Nanobody design against the type IV pilus protein PilZ

The target is PilZ, a type IV pilus assembly protein from Gammaproteobacteria. Its binding site combines two helical stretches and the loops that follow them, offering aromatic and aliphatic side chains, acidic groups and exposed backbone. The binder is a nanobody (VHH) of 114 residues.

Target sequence: MSDLSIAGQSGIVRFDVPNNRALYEAYMPFIRNGGLFVGQPHLLDKHFDLGAEVFLLLHLKEQDERVTVAGRVAWVSLPGTQRPPGIGIQFAEPDAMQIQQRIETLLAGQLESDRPTHTL

Starting nanobody: QVQLVESGGGLVQVGGSLRLSCVVSGSIFSSAIVGWYRQAPGKRREMVADIFPLGAARYAGSVKGRFTISRDNAKKTSYLQMNNVKPEDTGVYYCRLKSPDTYWGQGTQVTVSS

The predicted pose of the binder on its target:
């Protein structure tokens, strides 16, 4: 905890989410507490350890909303895999349920695009 | 092993209703995103609806207001209630489970007749 506060910038992950489709693709409800995958290759240069505590600065551009989410690094996706390079962030308690509910509320409703999701 | 079994398809008159079911074997159901997709002859498979573990649902514009997706985690079952069906709703309907791997059912045929 004290190391995170001293090294503040190294423990912060920024995620600008352009629209709800991007939020859907990032959202990982199937892990404990839920999470978001931040597919930004430059994050790999920061050498986050698994389990490292981070603050996710989430900018939901479609809603013009900024949220700070406490989490920890749950996995790292390296270049050359089928998944884009980046890091998976698991939401921290006690607010994990609240952020999951917020995300699902934002994702609910009518899809704006008829883009097929026929792969995978 | 995860298996998805769709049922409830068949012949339905324009303006009628059908309820499709997808029963999932496996403990991953309750944490998964469950979706329904359809494919008409000569067309791409398209998303119809999906539902998140906490119950929020999304719909394709062509079906919103007419179809309702739901889930029963205790029964490991998703339902698609199809109301006021139209000829363009004809196709094979597939259940899809994402957690994080993707699993598909075999599909159930829906045919809307006038």
């Amino acid at each position: 905890m004290s190391d995170l506060s001293i090294a503040g910038q190294s423990g912060i992950v920024r995620f600008d989410v352009p629209n709800n489709r991007a939020l859907y693709e990032a959202y990982m409800p199937f892990i404990r507490n839920g999470g978001l995958f931040v597919g930004q290759p430059h994050l790999l240069d920061k050498h986050f350890d698994l389990g490292a505590e981070v603050f996710l600065l989430l900018h939901l551009k479609e809603q013009d909303e900024r949220v700070t989410v406490a989490g920890r690094v749950a996995w790292v996706s390296l270049p050359g895999t089928q998944r884009p390079p980046g890091i998976g962030i698991q939401f921290a308690e006690p607010d994990a349920m609240q952020i999951q509910q917020r995300i699902e509320t934002l994702l609910a409703g009518q899809l704006e695009s008829d883009r097929p999701t026929h792969t995978l | 092993q995860v298996q998805l079994v769709e049922s409830g398809g068949g012949l339905v008159q324009v303006g009628g209703s059908l309820r499709l079911s997808c029963v999932v074997s496996g403990s991953i159901f309750s944490s998964a995103i469950v979706g329904w997709y359809r494919q008409a002859p000569g067309k791409r498979r398209e998303m119809v609806a999906d539902i998140f573990p906490l119950g929020a649902a999304r719909y394709a514009g062509s079906v919103k207001g007419r179809f309702t997706i739901s889930r029963d985690n205790a029964k490991k079952t998703s339902y698609l209630q199809m109301n006021n069906v139209k000829p363009e709703d004809t196709g094979v309907y597939y259940c899809r489970l994402k957690s994080p791997d993707t699993y598909w059912g075999q599909g159930t045929q829906v045919t809307v007749s006038s």

All structures and outcomes here are computed predictions, and none has been checked by experiment. Residues are numbered sequentially along each chain, without an antibody numbering scheme. Each trial mutates the template, meaning the best design so far, and is compared with it.

1. R58G removes a CDR2 side chain that lies against target Tyr24, Leu107, Ala108 and Leu111. The prediction is that it strengthens binding, and the variant becomes the template. Gly58 only grazes target Ala108 and Gly109, but the binder shifts. Its Asp50 now meets Ala108 and hydrogen bonds to the Gly109 backbone, its Met47 moves from Leu111 to Gly109, and its Ala57 loses a backbone bond to Gly109. Removing bulk probably lets the binder settle better against this loop.

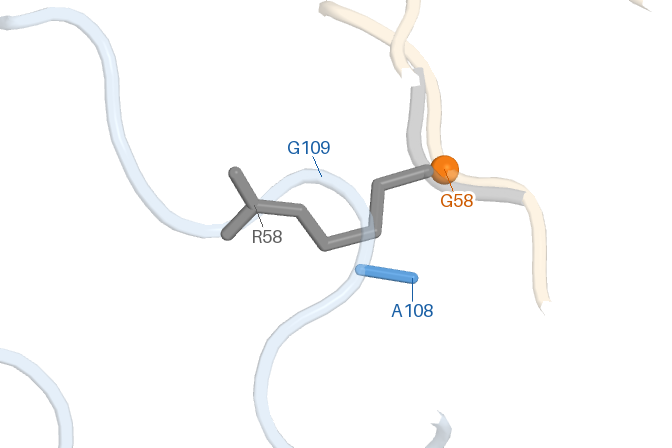
R58G near target Ala108 and Gly109, with the old binder laid onto the new pose; the old side chain is gray, the new residue orange and the target blue. Dashes in these pictures mark polar contacts in a single prediction; the text goes by what most predictions agree on, which may be fewer bonds.

2. S99Y enlarges a CDR3 serine that just brushes target Phe30. Introducing it is expected to leave binding about the same, so the template is kept. Tyr99 does rest against Phe30, but this added aromatic contact seems to bring no net benefit.

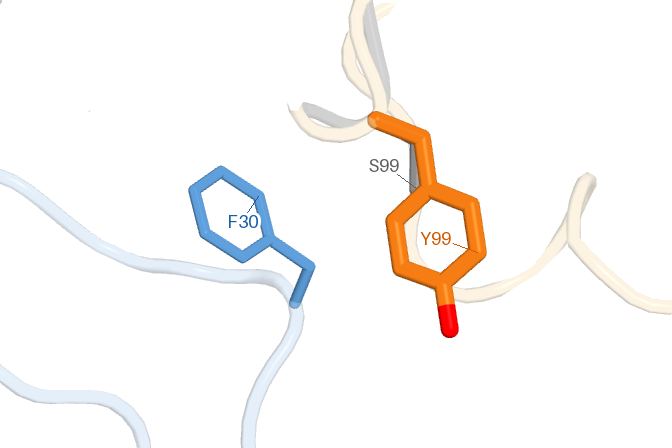
S99Y beside target Phe30.

3. R96G removes a CDR3 arginine in light contact with target Tyr24. In silico, affinity declines relative to the template, and Arg96 stays. Gly96 has no lasting contact with the target. So faint a lost contact explains little; glycine may also loosen the base of CDR3.

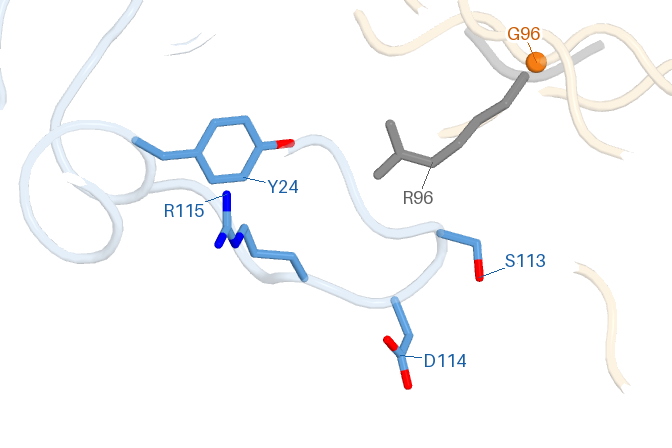
R96G with target Tyr24, Ser113, Asp114 and Arg115.

4. I33N+P53L+A56R alters CDR1 and CDR2 together. Binder Ile33 sits against target Tyr24 and Pro29, binder Pro53 against that same proline, and binder Ala56 against target Glu104. The model says the combination greatly weakens the interface, and it is dropped. No reliable binding pose emerges. Added polarity at 33 or crowding at 53 and 56 could be responsible, but this trial cannot separate them.

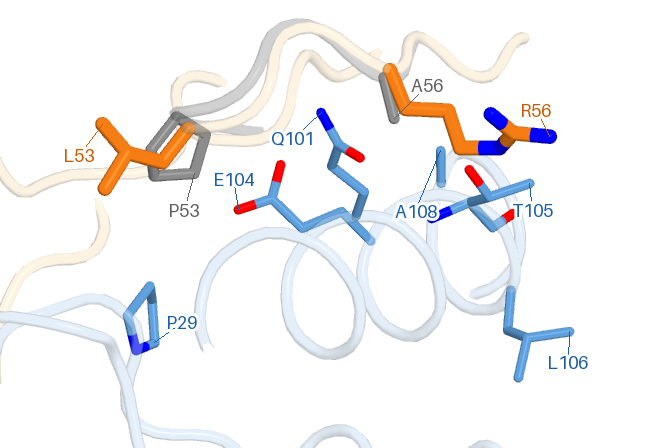
A56R and P53L laid onto the earlier design's pose, near target Pro29, Gln101, Glu104, Thr105 and Ala108.

5. Y59H+K98R+S99A changes residues with only glancing contacts: CDR2 Tyr59 with target Gly109, and CDR3 Lys98 and Ser99 with target Tyr24 and Phe30, respectively. Taken together, the mutations appear to favor binding in the model, and all three enter the template. His59 and Ala99 remain marginal, while Arg98 leans on target Tyr24 and hydrogen bonds to the backbone of Tyr24 and Glu25. Binder Met47 also regains target Leu111. Arginine's ability to reach several carbonyls is a plausible explanation, though its share is not isolated here.

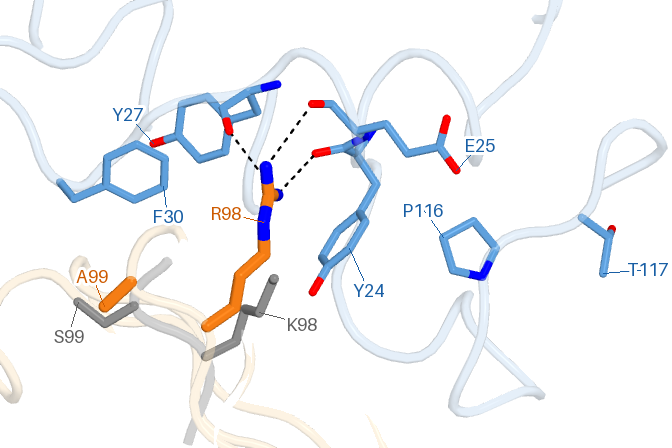
K98R and S99A with target Tyr24, Glu25, Tyr27 and Phe30.

6. R98N shortens the CDR3 residue that rests on target Tyr24 and bonds to the backbone there and at Glu25. The expectation is that it weakens binding, so the template stands. Asn98 merely skims target Tyr24 and Phe30, and binder Arg96 loses a hydrogen bond that it makes to Tyr24 in the template. Asparagine can donate hydrogen bonds, but is probably too short to reach this backbone.

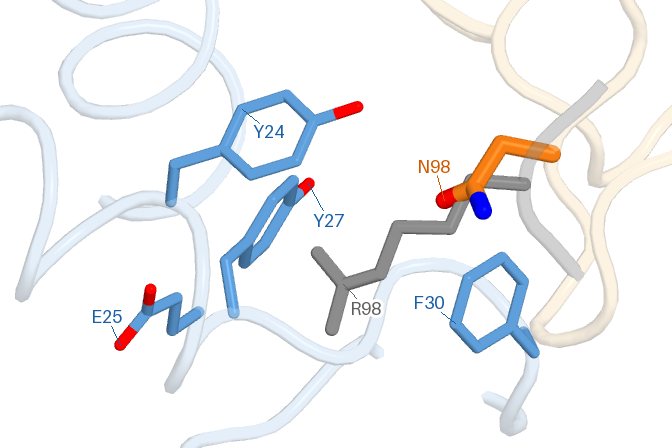
R98N with target Tyr24, Glu25, Tyr27 and Phe30.

7. L54I replaces the CDR2 leucine that nestles against target Met97, Gln100, Gln101 and Glu104 and bonds to Glu104 through its own backbone. Introducing it is predicted to lower binding sharply, and it is not kept. Ile54 retains all the same partners and the hydrogen bond, so the contacts do not explain the loss. Branching closer to the backbone may fit the helix surface less well or strain the binder's turn.

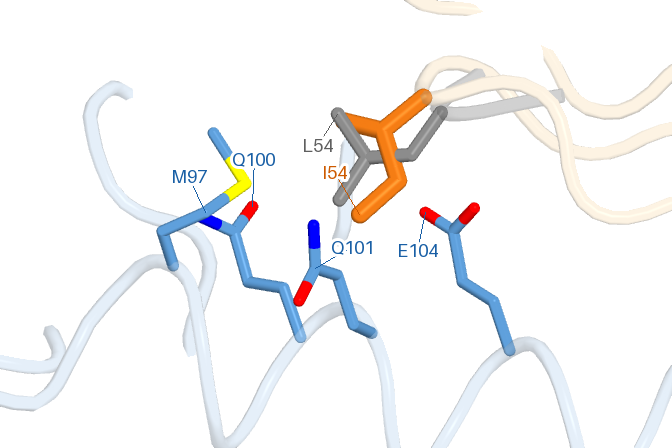
L54I against target Met97, Gln100, Gln101 and Glu104.

8. R98F puts an aromatic ring in place of the arginine that engages target Tyr24 and Glu25. Computed affinity falls far below the template's, and Arg98 is retained. The pose shifts, leaving Phe98 at the fringe of target Tyr24 and Phe30. Binder Ile33 and Arg96 lose their interactions with Tyr24, and binder Met47 leaves target Leu111. Bulk apparently cannot substitute for arginine's hydrogen bond donors.

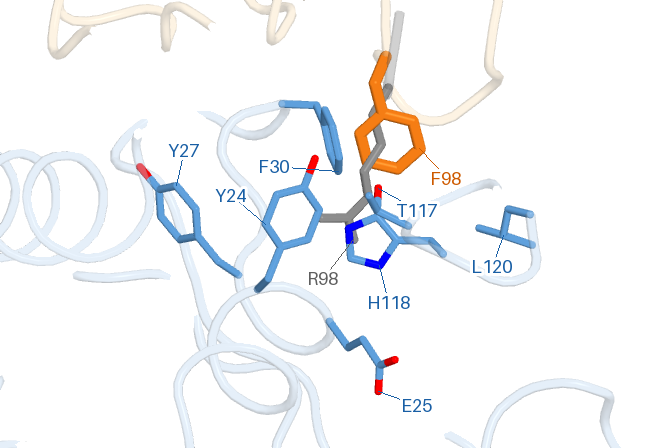
R98F with target Tyr24, Glu25, Tyr27, Phe30, Thr117, His118 and Leu120.

9. L54S places a small polar residue where the CDR2 leucine covers target Met97, Gln100, Gln101 and Glu104. The model says the interface becomes much weaker, so Leu54 stays. Ser54 keeps the backbone bond to Glu104 and adds another hydrogen bond to it, but gives up the packing. Together with the isoleucine result, this suggests that leucine's particular shape matters more than an extra polar contact.

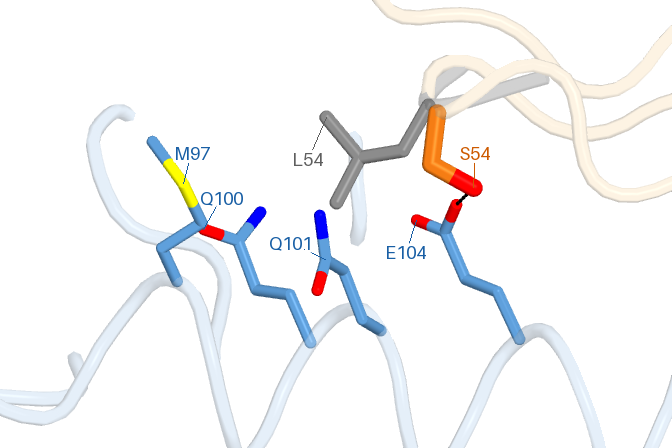
L54S against target Met97, Gln100, Gln101 and Glu104.

10. I33S shrinks the CDR1 side chain that touches target Tyr24 and Pro29. Taken on its own, it appears to disfavor predicted binding strongly and is set aside. Ser33 makes no stable target contact. Binder Phe52 also loses target Tyr27, and binder Arg98 its bond to target Glu25. Isoleucine probably supplies a nonpolar surface for the tyrosine and proline rings while keeping neighboring contacts aligned.

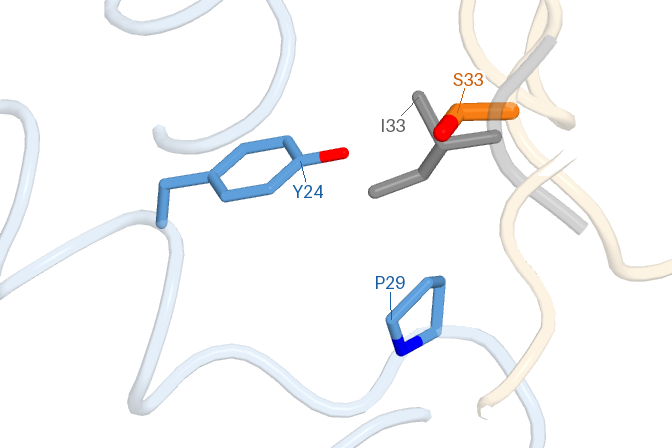
I33S beside target Tyr24 and Pro29.

11. F52W enlarges the CDR2 ring seated among target Tyr24, Tyr27, Glu104, Leu107 and Ala108. The prediction is that it weakens binding, and the template is unchanged. Trp52 keeps those partners, and binder Arg98 gains a hydrogen bond to Tyr24. However, binder Ser31, Ile33 and Pro53 lose their packing against target Phe30, Tyr24 and Pro29, respectively. The larger ring seems to fit at its neighbors' expense.

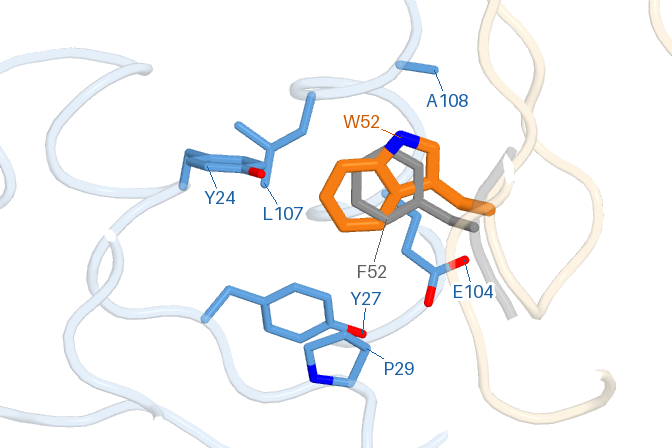
F52W among target Tyr24, Tyr27, Pro29, Glu104, Leu107 and Ala108.

12. F52P exchanges the same ring, which bridges the target's two tyrosines and its Glu104 helix, for proline. Introducing it is expected to lower binding severely, and it is discarded. The variant cannot be placed on the target with confidence. Proline removes the aromatic surface and may also distort the CDR2 backbone.

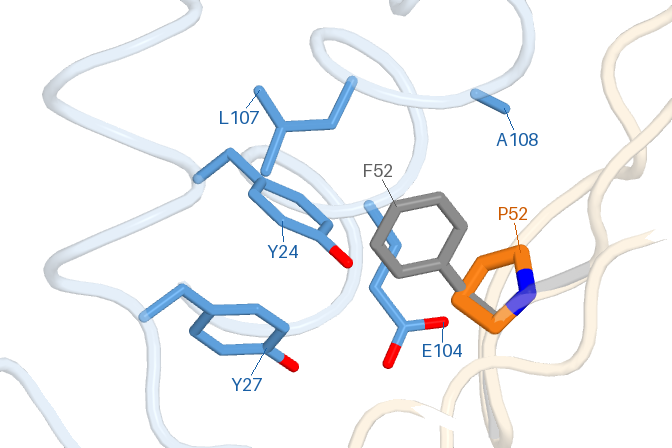
F52P laid onto the earlier design's pose, with target Tyr24, Tyr27, Glu104, Leu107 and Ala108.

13. F52K puts a flexible, charged chain where phenylalanine meets target Tyr24, Tyr27, Glu104, Leu107 and Ala108. In silico, affinity drops far below the template's, so Phe52 remains. Again there is no dependable pose. Although Glu104 is nearby, burying a charge in this largely nonpolar patch probably costs more than a salt bridge could repay.

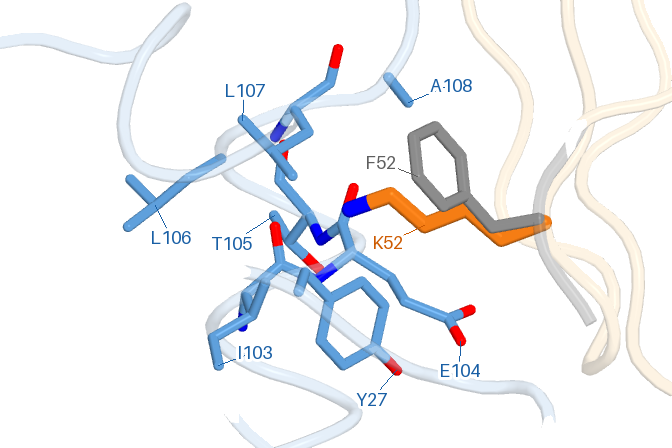
F52K laid onto the earlier design's pose, with target Tyr27 and Ile103 through Ala108.

14. G58D adds an acidic side chain where the binder's glycine lightly touches target Ala108 and Gly109. The model says this greatly weakens the interface, and Gly58 is kept. With no trustworthy pose, the new contacts are unknown. Aspartate may crowd the target loop and bring negative charge close to its carbonyls, consistent with a position that prefers no side chain.

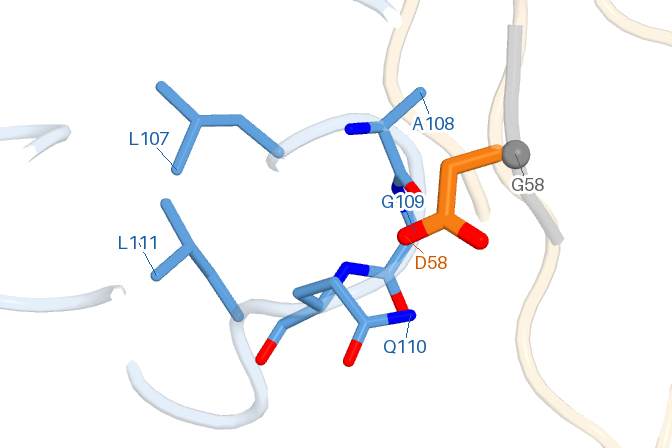
G58D laid onto the earlier design's pose, with target Leu107 through Leu111.

15. I28D replaces a CDR1 isoleucine that has no persistent contact with the target. Taken on its own, it appears to favor computed binding, and it joins the template. Asp28 makes no steady contact either, so direct interactions do not account for the gain. An effect on CDR1 conformation or on overall charge is possible.

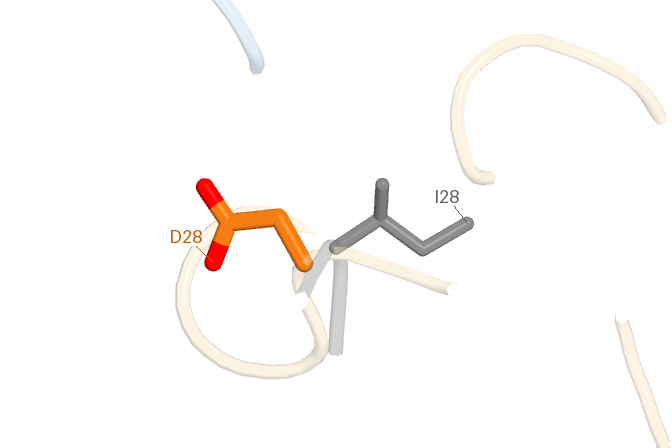
I28D, with no target residue close enough to be drawn.

16. R98N is now made in the template carrying Asp28, where Arg98 bonds to the backbone of target Tyr24, Glu25 and Tyr27 and lies against Tyr24 and Phe30. The expectation is much weaker binding, and the mutation is rejected. The binder shifts, and Asn98 only brushes target Ala74. The penalty exceeds that in trial 6, perhaps because arginine has a fuller network to lose in this template.

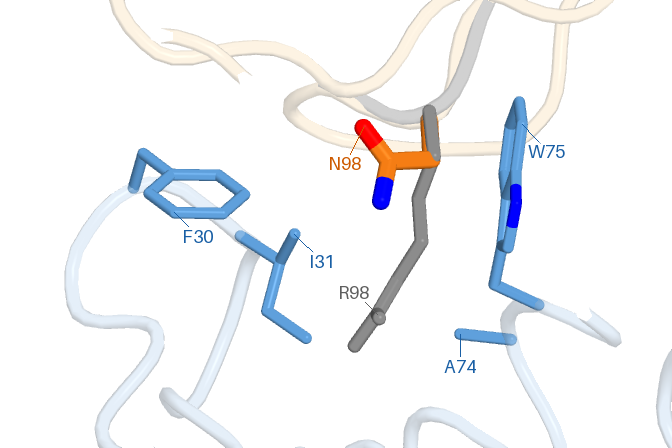
R98N with the old binder laid onto the new pose, near target Phe30, Ile31, Ala74 and Trp75.

17. P53N replaces the CDR2 proline that rests against target Pro29. Introducing it is predicted to lower binding steeply, so Pro53 stays. Asn53 makes only faint contact with target Tyr27, Pro29 and Glu104. Proline probably provides both a compact nonpolar surface and a rigid turn that positions binder Phe52 and Leu54.

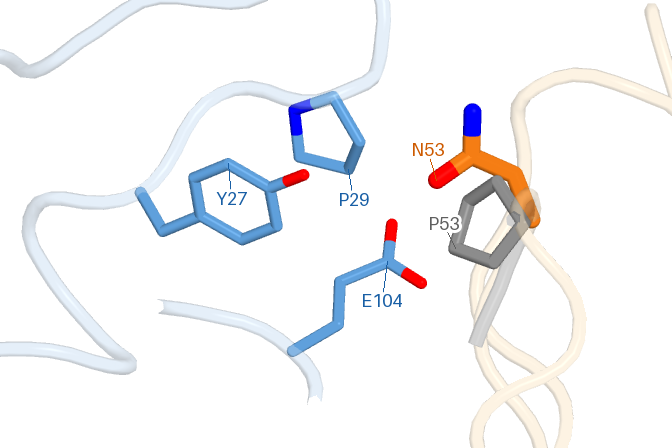
P53N with target Tyr27, Pro29 and Glu104.

18. D50Y enlarges the CDR2 aspartate that contacts target Ala108 and bonds to the Gly109 backbone. Modelled affinity declines greatly relative to the template, and Asp50 is retained. In a shifted pose, Tyr50 bonds to the backbone of target Leu107 and presses against Leu107, Ala108, Leu111 and Leu120. Binder Lys64 reaches target Glu112, while binder Met47 loses target Gly109. Despite its new contacts, the ring probably pushes the binder out of a better position on the loop.

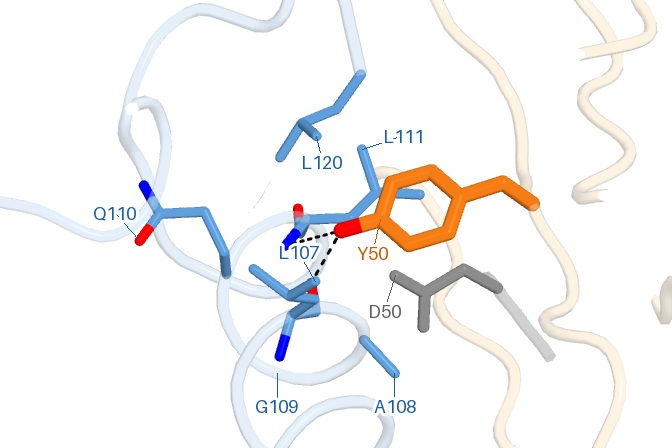
D50Y with target Leu107 through Leu111 and Leu120.

The best design is the template from trial 15, which carries I28D+R58G+Y59H+K98R+S99A. It is predicted to bind far better than the starting nanobody, and its interface is modelled with confidence.

Final nanobody: QVQLVESGGGLVQVGGSLRLSCVVSGSDFSSAIVGWYRQAPGKRREMVADIFPLGAAGHAGSVKGRFTISRDNAKKTSYLQMNNVKPEDTGVYYCRLRAPDTYWGQGTQVTVSS

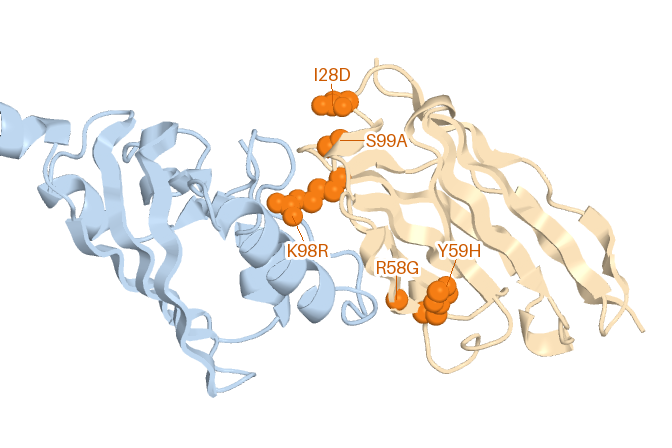
The whole final complex, with the target pale blue, the binder pale orange and the side chains that differ from the start as orange spheres.

Against PilZ, the predictions favor a closely fitted nonpolar core. Binder Ile33 covers target Tyr24 and Pro29, binder Pro53 adds to the Pro29 contact, and binder Phe52 spans target Tyr24, Tyr27, Glu104, Leu107 and Ala108. Binder Leu54 lies along the target helix from Met97 to Glu104. Shape seems to matter along with hydrophobicity, since even tryptophan at 52 and isoleucine at 54 are disfavored.

Around this core, the predictions favor a long hydrogen bond donor, arginine, at binder position 98 to reach the backbone of target Tyr24, Glu25 and Tyr27, with binder Arg96 also bonding to Tyr24. At the target's Ala108 and Gly109 they favor a close approach, with glycine at binder position 58 and a short acceptor, aspartate, at 50. Binder Asp28 seems to help indirectly, position 99 tolerates tyrosine without gain, and the separate effects of His59 and Ala99 are unknown. The changes to avoid are polar or charged replacements in the core, proline at 52, added bulk at 50 or 58, and loss of either CDR3 arginine.